User: The target is 3'-to-5' oligoribonuclease A from Lactobacillales, possibly just one domain of it, and the binder is a nanobody.

Target sequence: MSVQANILEEIKAYETIMIHRHQRPDPDAIGSQVGLAELLRASFPEKKVYQVGGATGDLGYLAQMQEVDDATYQGALVIVTDTANAPRISDERFAMGDKLIKIDHHPNEEPYGDLMWVQAAASSCSEIIAEFWQLFPEELHMTKEAARLLYAGIVGDTGRFCTRPLLLTP

Starting nanobody: QVQLVESGGGLVQAGGSLRLSCAASRSKIIIRRMGWYRQAPGKQRELVADIKLGGRTNYADSVKGRFTIARDNAKNTAYLQMNSLKPEDTAVYYCNAKDILPYREGLWGQGTQVTVSS

The two are predicted to dock like this:
């Protein structure tokens, strides 16, 4: 089974999913984190999916972070996107869940997690998340909001000066 | 590098109590789970109890209600309180700790003998 299939199986096994990213996020950090969160919410509406992290700086108009209690991590799957090493993860509670997954595009010189999907040839982590959707089209459902976030991450352009909708659907 | 420092154990009469402790040195590495396995002669090593960073505990059926695991995250130390000990609890008890690094079965302590006399 591929690492992508194993990640999907872990997602399906957990009712609570916490998605983390690095400190001082750029558009790819927000795009991959929240794009994945929106993808999973649309695909598995019964699950509780949270995007967690510190201050977003100028990127708050793209997405808002959620505040969760420490107890929410009990029995949860934790996914960290776009973060090459553990010290850069913006919320230290990433280690509190049952299982930890790393999804990243930086060279994997400082590995962490129970499962790792690292594609160093990819120019962004947001395009890795788009690939995840493309690999499992019957299980994962793209929405306009997920597509907007992933596109912002892929191009590094938040669309802040442009109102044209993002087009990641066929 | 993380090293596990174990203490506690020894000889006790049936019905008695013992407390094991396990401290993870060099706290730079985040320890996600700490716990104990035990191995009696001629048997396979089995989980006794573990505790995750968020406080969630897991116990073997044979020790539920008698053993309590706790964790002091500031000291990176776990404690196993063993009450109502039975001769069947006689084993070497091994502290085990899992960090955030991949491909690790965990770090193992040297083991502590617990002997429960009838």
């Amino acid at each position: 089974m591929s690492v992508q299939a194993n990640i999907l199986e872990e997602i399906k096994a957990y009712e609570t999913i916490m998605i983390h990213r690095h400190q001082r996020p750029d558009p790819d950090a927000i795009g991959s984190q929240v794009g994945l969160a929106e993808l999973l919410r649309a695909s598995f509406p019964e699950k509780k999916v949270y995007q967690v992290g510190g201050a977003t700086g100028d990127l708050g108009y793209l997405a808002q972070m959620q505040e969760v209690d420490d107890a929410t991590y009990q029995g949860a799957l934790v996914i960290v996107t776009d973060t090459a090493n553990a010290p850069r993860i913006s919320d230290e509670r990433f280690a509190m869940g049952d299982k930890l997954i790393k999804i990243d595009h930086h060279p994997n010189e400082e590995p962490y997690g129970d499962l790792m999907w690292v594609q160093a040839a990819a120019s962004s982590c947001s395009e890795i998340i788009a690939e995840f959707w493309q690999l499992f089209p019957e299980e994962l459902h793209m929405t306009k909001e997920a597509a907007r976030l992933l596109y912002a991450g892929i191009v590094g352009d938040t669309g802040r000066f442009c109102t044209r909708p993002l087009l990641l659907t066929p | 590098q993380v090293q596990l420092v174990e203490s506690g154990g020894g000889l006790v009469q049936a019905g008695g109590s013992l407390r094991l402790s396990c401290a993870a040195s060099r706290s730079k590495i985040i320890i996600r789970r700490m716990g104990w396995y035990r191995q009696a002669p001629g048997k396979q090593r089995e989980l006794v109890a573990d505790i995750k960073l968020g406080g969630r505990t897991n116990y073997a059926d044979s020790v539920k209600g008698r053993f309590t695991i706790a964790r002091d995250n500031a000291k990176n130390t776990a404690y196993l309180q063993m009450n109502s000990l039975k001769p069947e609890d006689t084993a070497v008890y091994y502290c085990n700790a899992k960090d955030i690094l991949p491909y690790r079965e965990g770090l193992w302590g040297q083991g502590t003998q617990v002997t429960v006399s009838s």

How does this design sit on the target?

Model: All three CDR loops take part. With each chain numbered sequentially, Ile30 in CDR1 rests on target Phe94, while Arg32 lies against target Ala95 and forms a salt bridge with target Asp114. In CDR2, Lys52 and Arg56 pair with target Asp98, Arg56 also meets target Gln74, and Leu53 covers target Ala95 and Met96.

In CDR3, Lys98 pairs with target Asp114, and Ile100 contacts target Phe94 while sharing a backbone hydrogen bond with target Gly113. Binder Pro102 sits against target Pro111 and Met116, the latter also reached by binder Tyr103. All structures and binding effects here are computed by a model, not measured.

User: What does the mutation I100Y do?

Model: It is predicted to be harmful, so the starting design remains the incumbent, the best so far. Isoleucine holds CDR3 against target Phe94 and Gly113, whereas the tyrosine variant has no reliable placement. The larger ring may be hard to accommodate in this version of the interface.

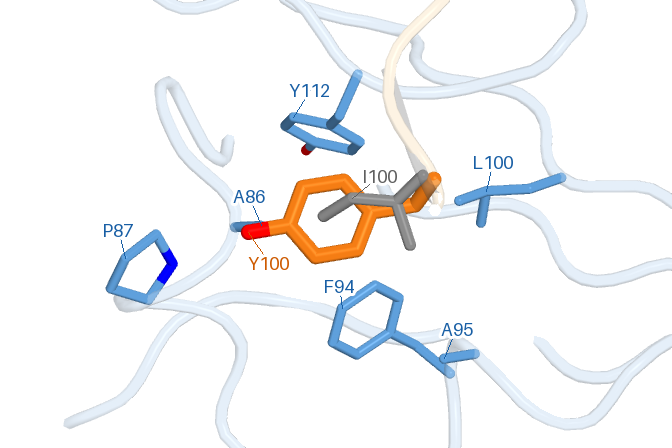
Binder mutation I100Y, with the old side chain gray, the new one orange, and target residues including Ala86, Phe94 and Tyr112 blue. In every panel, a dashed line is a polar contact in that particular model; the text goes by what most predictions agree on, which may be fewer bonds.

User: What about R56G?

Model: This one is predicted to be helpful and becomes the incumbent. CDR2 gives up a salt bridge to target Asp98, and its packing against target Gln74 dwindles to a graze. Lost contacts don't explain a gain, though glycine may let the loop settle more comfortably.

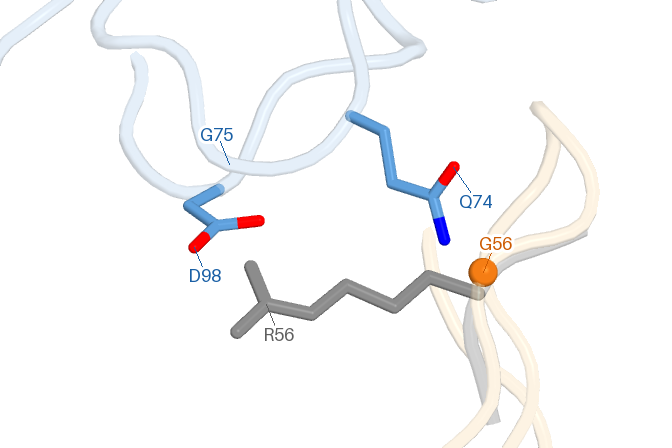
R56G beside target Gln74, Gly75 and Asp98.

User: And I30M, K52E, G54M and K98Y together?

Model: The combination is predicted to be very harmful and is dropped. In the incumbent, Ile30 meets target Phe94, Lys52 pairs with target Asp98, and Gly54 and Lys98 skim target Met96 and Asp114 respectively. The variant cannot be placed with confidence. Glutamate might repel target Asp98, but no single mutation can be blamed.

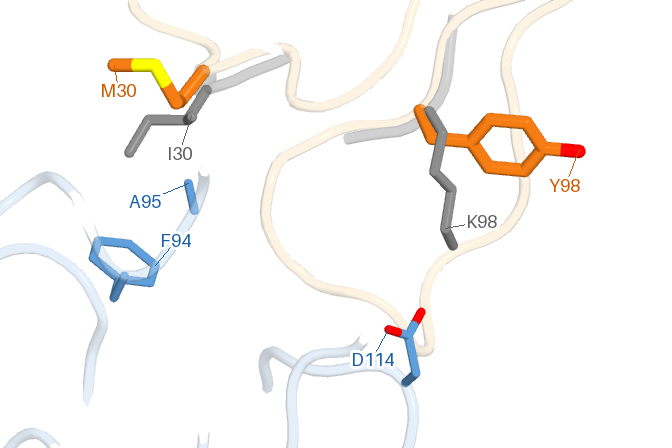
I30M and K98Y laid onto the earlier pose, near target Phe94, Ala95 and Asp114.

User: How does L101I fare?

Model: It is predicted to be harmful, so leucine stays in CDR3. Both side chains only brush target Pro111 and Gly113, leaving the result unexplained by contacts. Isoleucine branches closer to the backbone, which could alter the loop's preferred shape.

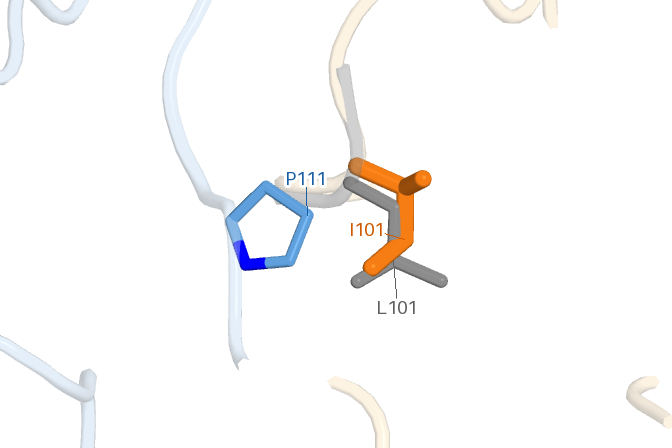
L101I next to target Pro111.

User: What happens with G54D?

Model: A strongly harmful effect is predicted, and the incumbent stands. This CDR2 glycine lies just within reach of target Met96, and with aspartate no dependable pose emerges. There may be little room for a side chain, or the turn may need backbone angles that favor glycine.

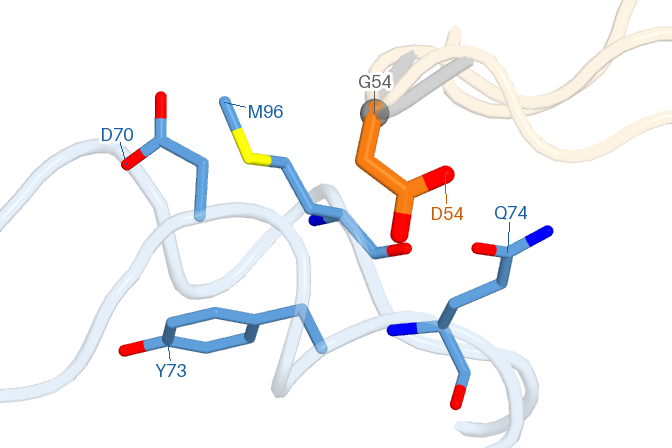
G54D laid onto the earlier pose, with target Asp70, Tyr73, Gln74 and Met96.

User: Suppose the variant carries R32F, G56A, L101M and P102E?

Model: That set is predicted to be very harmful and is not kept. Binder Gly56 and Leu101 make only glancing contacts, but Arg32 pairs with target Asp114 and Pro102 rests on target Pro111 and Met116. The new binding arrangement is uncertain. Losing a charge pair and bringing an acid to a nonpolar patch could both contribute.

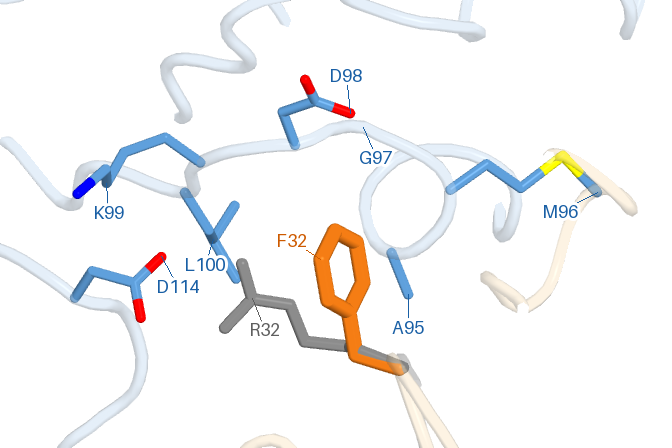
R32F laid onto the earlier pose, with target residues including Ala95, Leu100 and Asp114.

User: What about R32I, L53R, L101Y and R104K?

Model: These too are predicted to be very harmful, and none is carried forward. Isoleucine cannot reproduce the salt bridge from Arg32 to target Asp114, and L53R puts a charge where leucine covers target Ala95 and Met96. The two CDR3 positions have little or no contact beforehand. With four mutations and no trustworthy pose, the cause stays open.

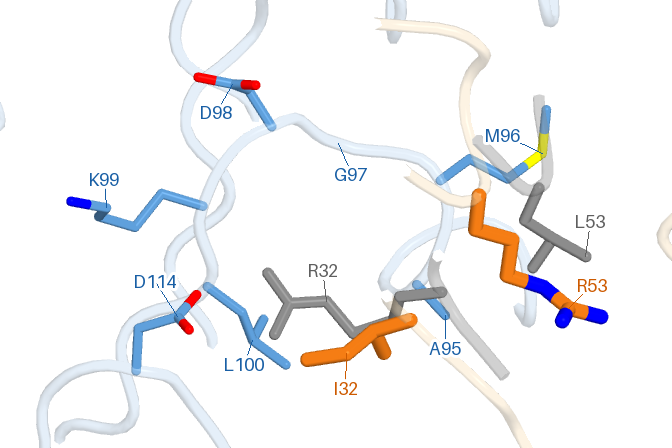
R32I and L53R with target residues including Ala95, Met96 and Asp114.

User: And R32Y alone?

Model: By itself it is predicted to be highly harmful, so arginine stays. Arg32 lays its hydrocarbon stem on target Ala95 and offers its positive tip to target Asp114, while the tyrosine variant finds no convincing placement. A neutral ring presumably cannot do both jobs, which also fits the earlier variants lacking this arginine.

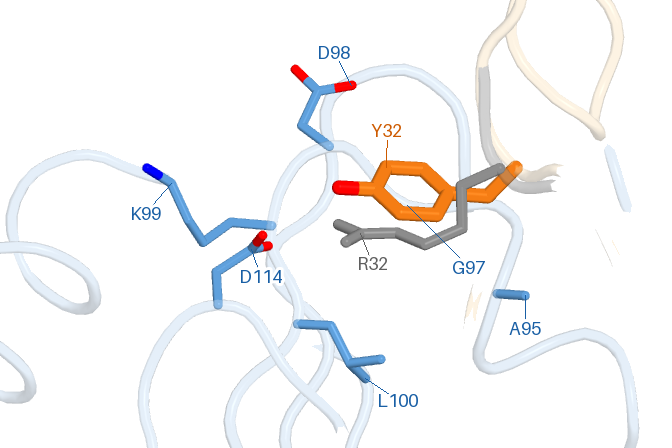
R32Y laid onto the earlier pose, near target Ala95, Leu100 and Asp114.

User: What does K52T do?

Model: It is predicted to be very helpful, giving a new incumbent. Lysine's salt bridge to target Asp98 gives way to light threonine contacts with target Met96, Gly97 and Asp98. Binder Arg33 now pairs with that aspartate, and the backbone of binder Gly54 hydrogen-bonds to target Gln74. Binder Arg32 gains packing against target Leu100 as binder Ile100 loses it. The shorter side chain seems to make room for its neighbors to engage.

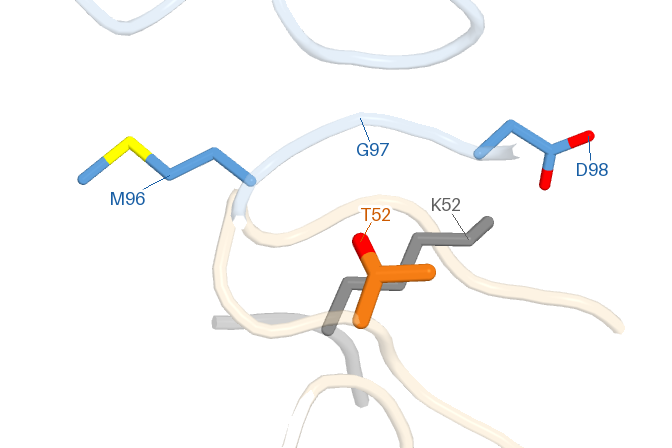
K52T beside target Met96, Gly97 and Asp98.

User: How about G54M on its own?

Model: The mutation is predicted to be very harmful and is discarded. Methionine lies against target Asp70, Gln74 and Met96, but the backbone hydrogen bond to target Gln74 disappears, and binder Ile100 loses its packing with target Tyr112. The added bulk may shift the nanobody, costing more than the new contacts return.

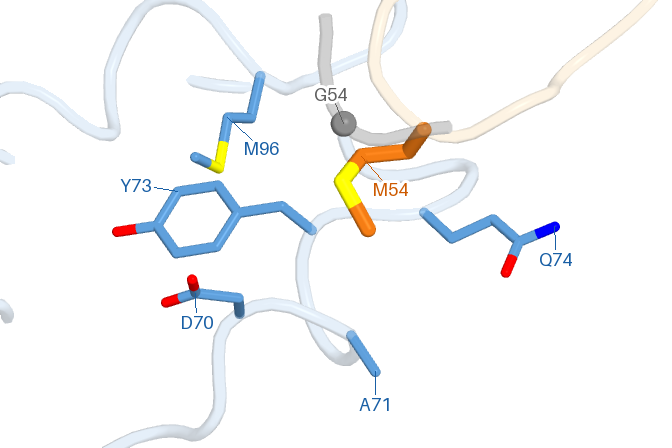
G54M among target residues including Asp70, Gln74 and Met96.

User: What comes of K28D, G55H, I100Y and Y103D?

Model: Together they are predicted to be helpful, and all four enter the incumbent. Where binder Gly55 only grazes target Gln74, His55 makes a backbone hydrogen bond to it. Binder position 100 trades packing against target Tyr112 for target Ala86 and Phe94, a nonpolar surface suited to a ring, and keeps its bond to target Gly113. Binder position 28 makes no lasting contact either way, and Y103D gives up target Met116. Also lost are the bond from binder Gly54 to target Gln74 and the salt bridge from binder Lys98 to target Asp114.

No one mutation earns the credit. I100Y alone is predicted to harm the starting design, so its effect may depend on its surroundings.

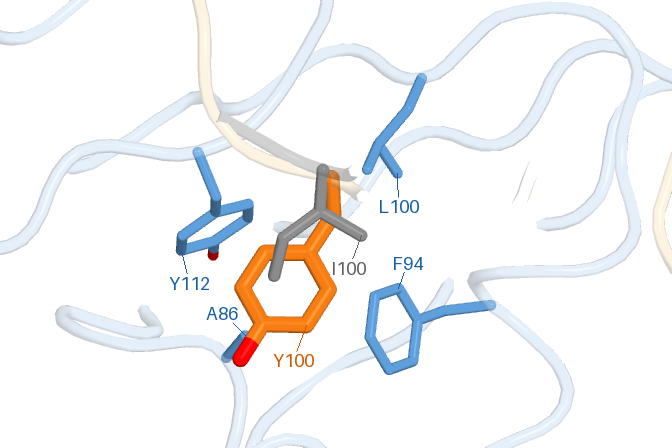
I100Y with target Ala86, Phe94, Leu100 and Tyr112.

User: And R104E?

Model: Reversing this CDR3 charge is predicted to be harmful, so Arg104 remains. Neither residue touches the target consistently, so contacts offer no explanation. Longer-range repulsion from the site's acidic residues is one possibility.

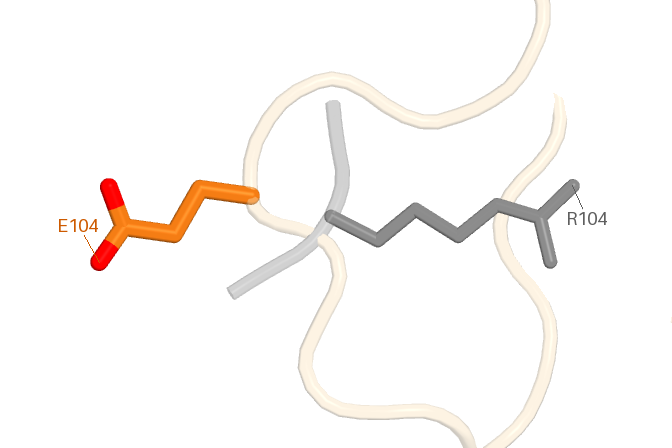
R104E, with no target residue close enough to be drawn.

User: What about T52Y?

Model: Tyrosine here is predicted to be very harmful, and threonine is retained. Thr52 fits lightly alongside target Met96, Gly97 and Asp98, whereas the variant has no well-defined pose. Taken with the lysine result, this suggests that the space suits a small side chain.

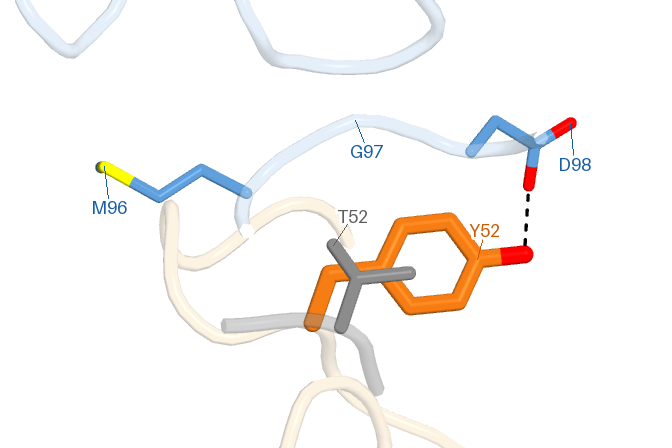
T52Y beside target Met96, Gly97 and Asp98.

User: How does P102V do?

Model: It is predicted to be strongly harmful, leaving the incumbent unchanged. Proline nestles against target Pro111 and Met116, while valine keeps no stable contact. Being nonpolar is apparently not enough, and proline's ring may hold CDR3 in the shape that reaches this patch.

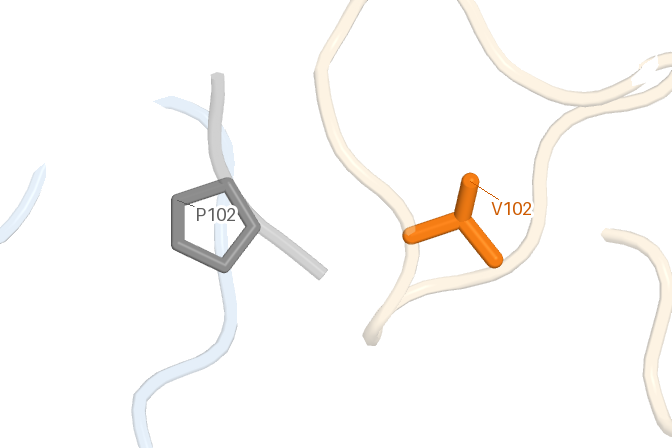
P102V with the old binder laid onto the new pose and no target residue close enough to be drawn.

User: And Y100G?

Model: Removing this side chain is predicted to be very harmful, so Tyr100 stays. Glycine has nothing to lay against target Ala86 and Phe94, and the complex is no longer modelled reliably. Extra flexibility might also unsettle the backbone bond to target Gly113.

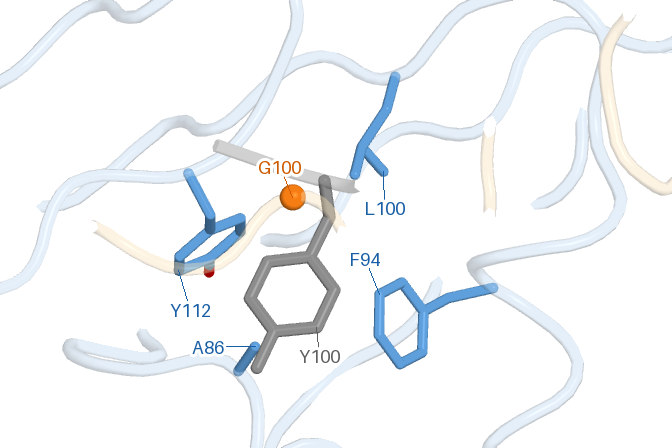
Y100G with target Ala86, Phe94, Leu100 and Tyr112.

User: What about I30F, R33K, G54S and G56S?

Model: This variant is predicted to be very harmful and is set aside. In the incumbent, Arg33 engages both the side chain and backbone of target Asp98, and Gly54 shares a backbone hydrogen bond with target Met96. Binder Ile30 and Gly56 make only faint contacts. The variant's placement is unresolved. Lysine may not match arginine's hydrogen bonding, and serine may crowd the CDR2 turn, but these effects cannot be separated.

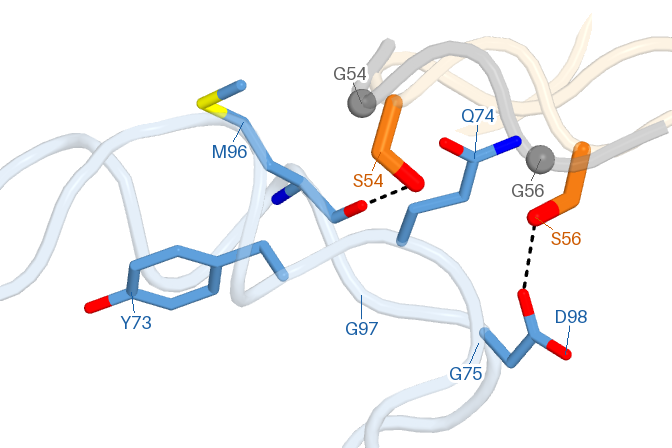
G54S and G56S near target residues including Gln74, Met96 and Asp98.

User: Which design is best overall?

Model: The one carrying K28D, K52T, G55H, R56G, I100Y and Y103D. It is predicted to be far better than the start, with a confidently modelled interface.

Its sequence: QVQLVESGGGLVQAGGSLRLSCAASRSDIIIRRMGWYRQAPGKQRELVADITLGHGTNYADSVKGRFTIARDNAKNTAYLQMNSLKPEDTAVYYCNAKDYLPDREGLWGQGTQVTVSS

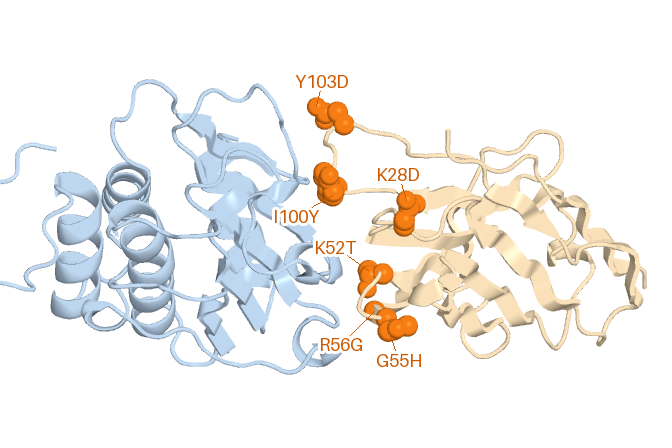
The whole final complex, with the target pale blue, the binder pale orange and side chains that differ from the start as orange spheres.

User: What does this target want from a binder?

Model: The predictions favor two arginines in CDR1: Arg32 to pair with target Asp114 while lying on target Ala95 and Leu100, and Arg33 to hold target Asp98. In CDR2 they favor a small residue such as threonine at 52 and glycine at 54 and 56. Nonpolar Leu53 covers target Ala95 and Met96, while binder Gly54 and His55 make backbone hydrogen bonds to target Met96 and Gln74 respectively.

In CDR3 they favor proline at 102 against target Pro111 and Met116, and a substantial side chain at 100 against target Ala86 and Phe94, though tyrosine there is supported only alongside the other mutations.

They argue against replacing binder Arg32 or Pro102, putting bulk at 52, adding a side chain at 54 or stripping the one at 100. Even L101I and R104E, with little or no target contact, are disfavored. Nor is every salt bridge worth keeping: predicted binding improves when binder positions 52 and 56 give up theirs to target Asp98.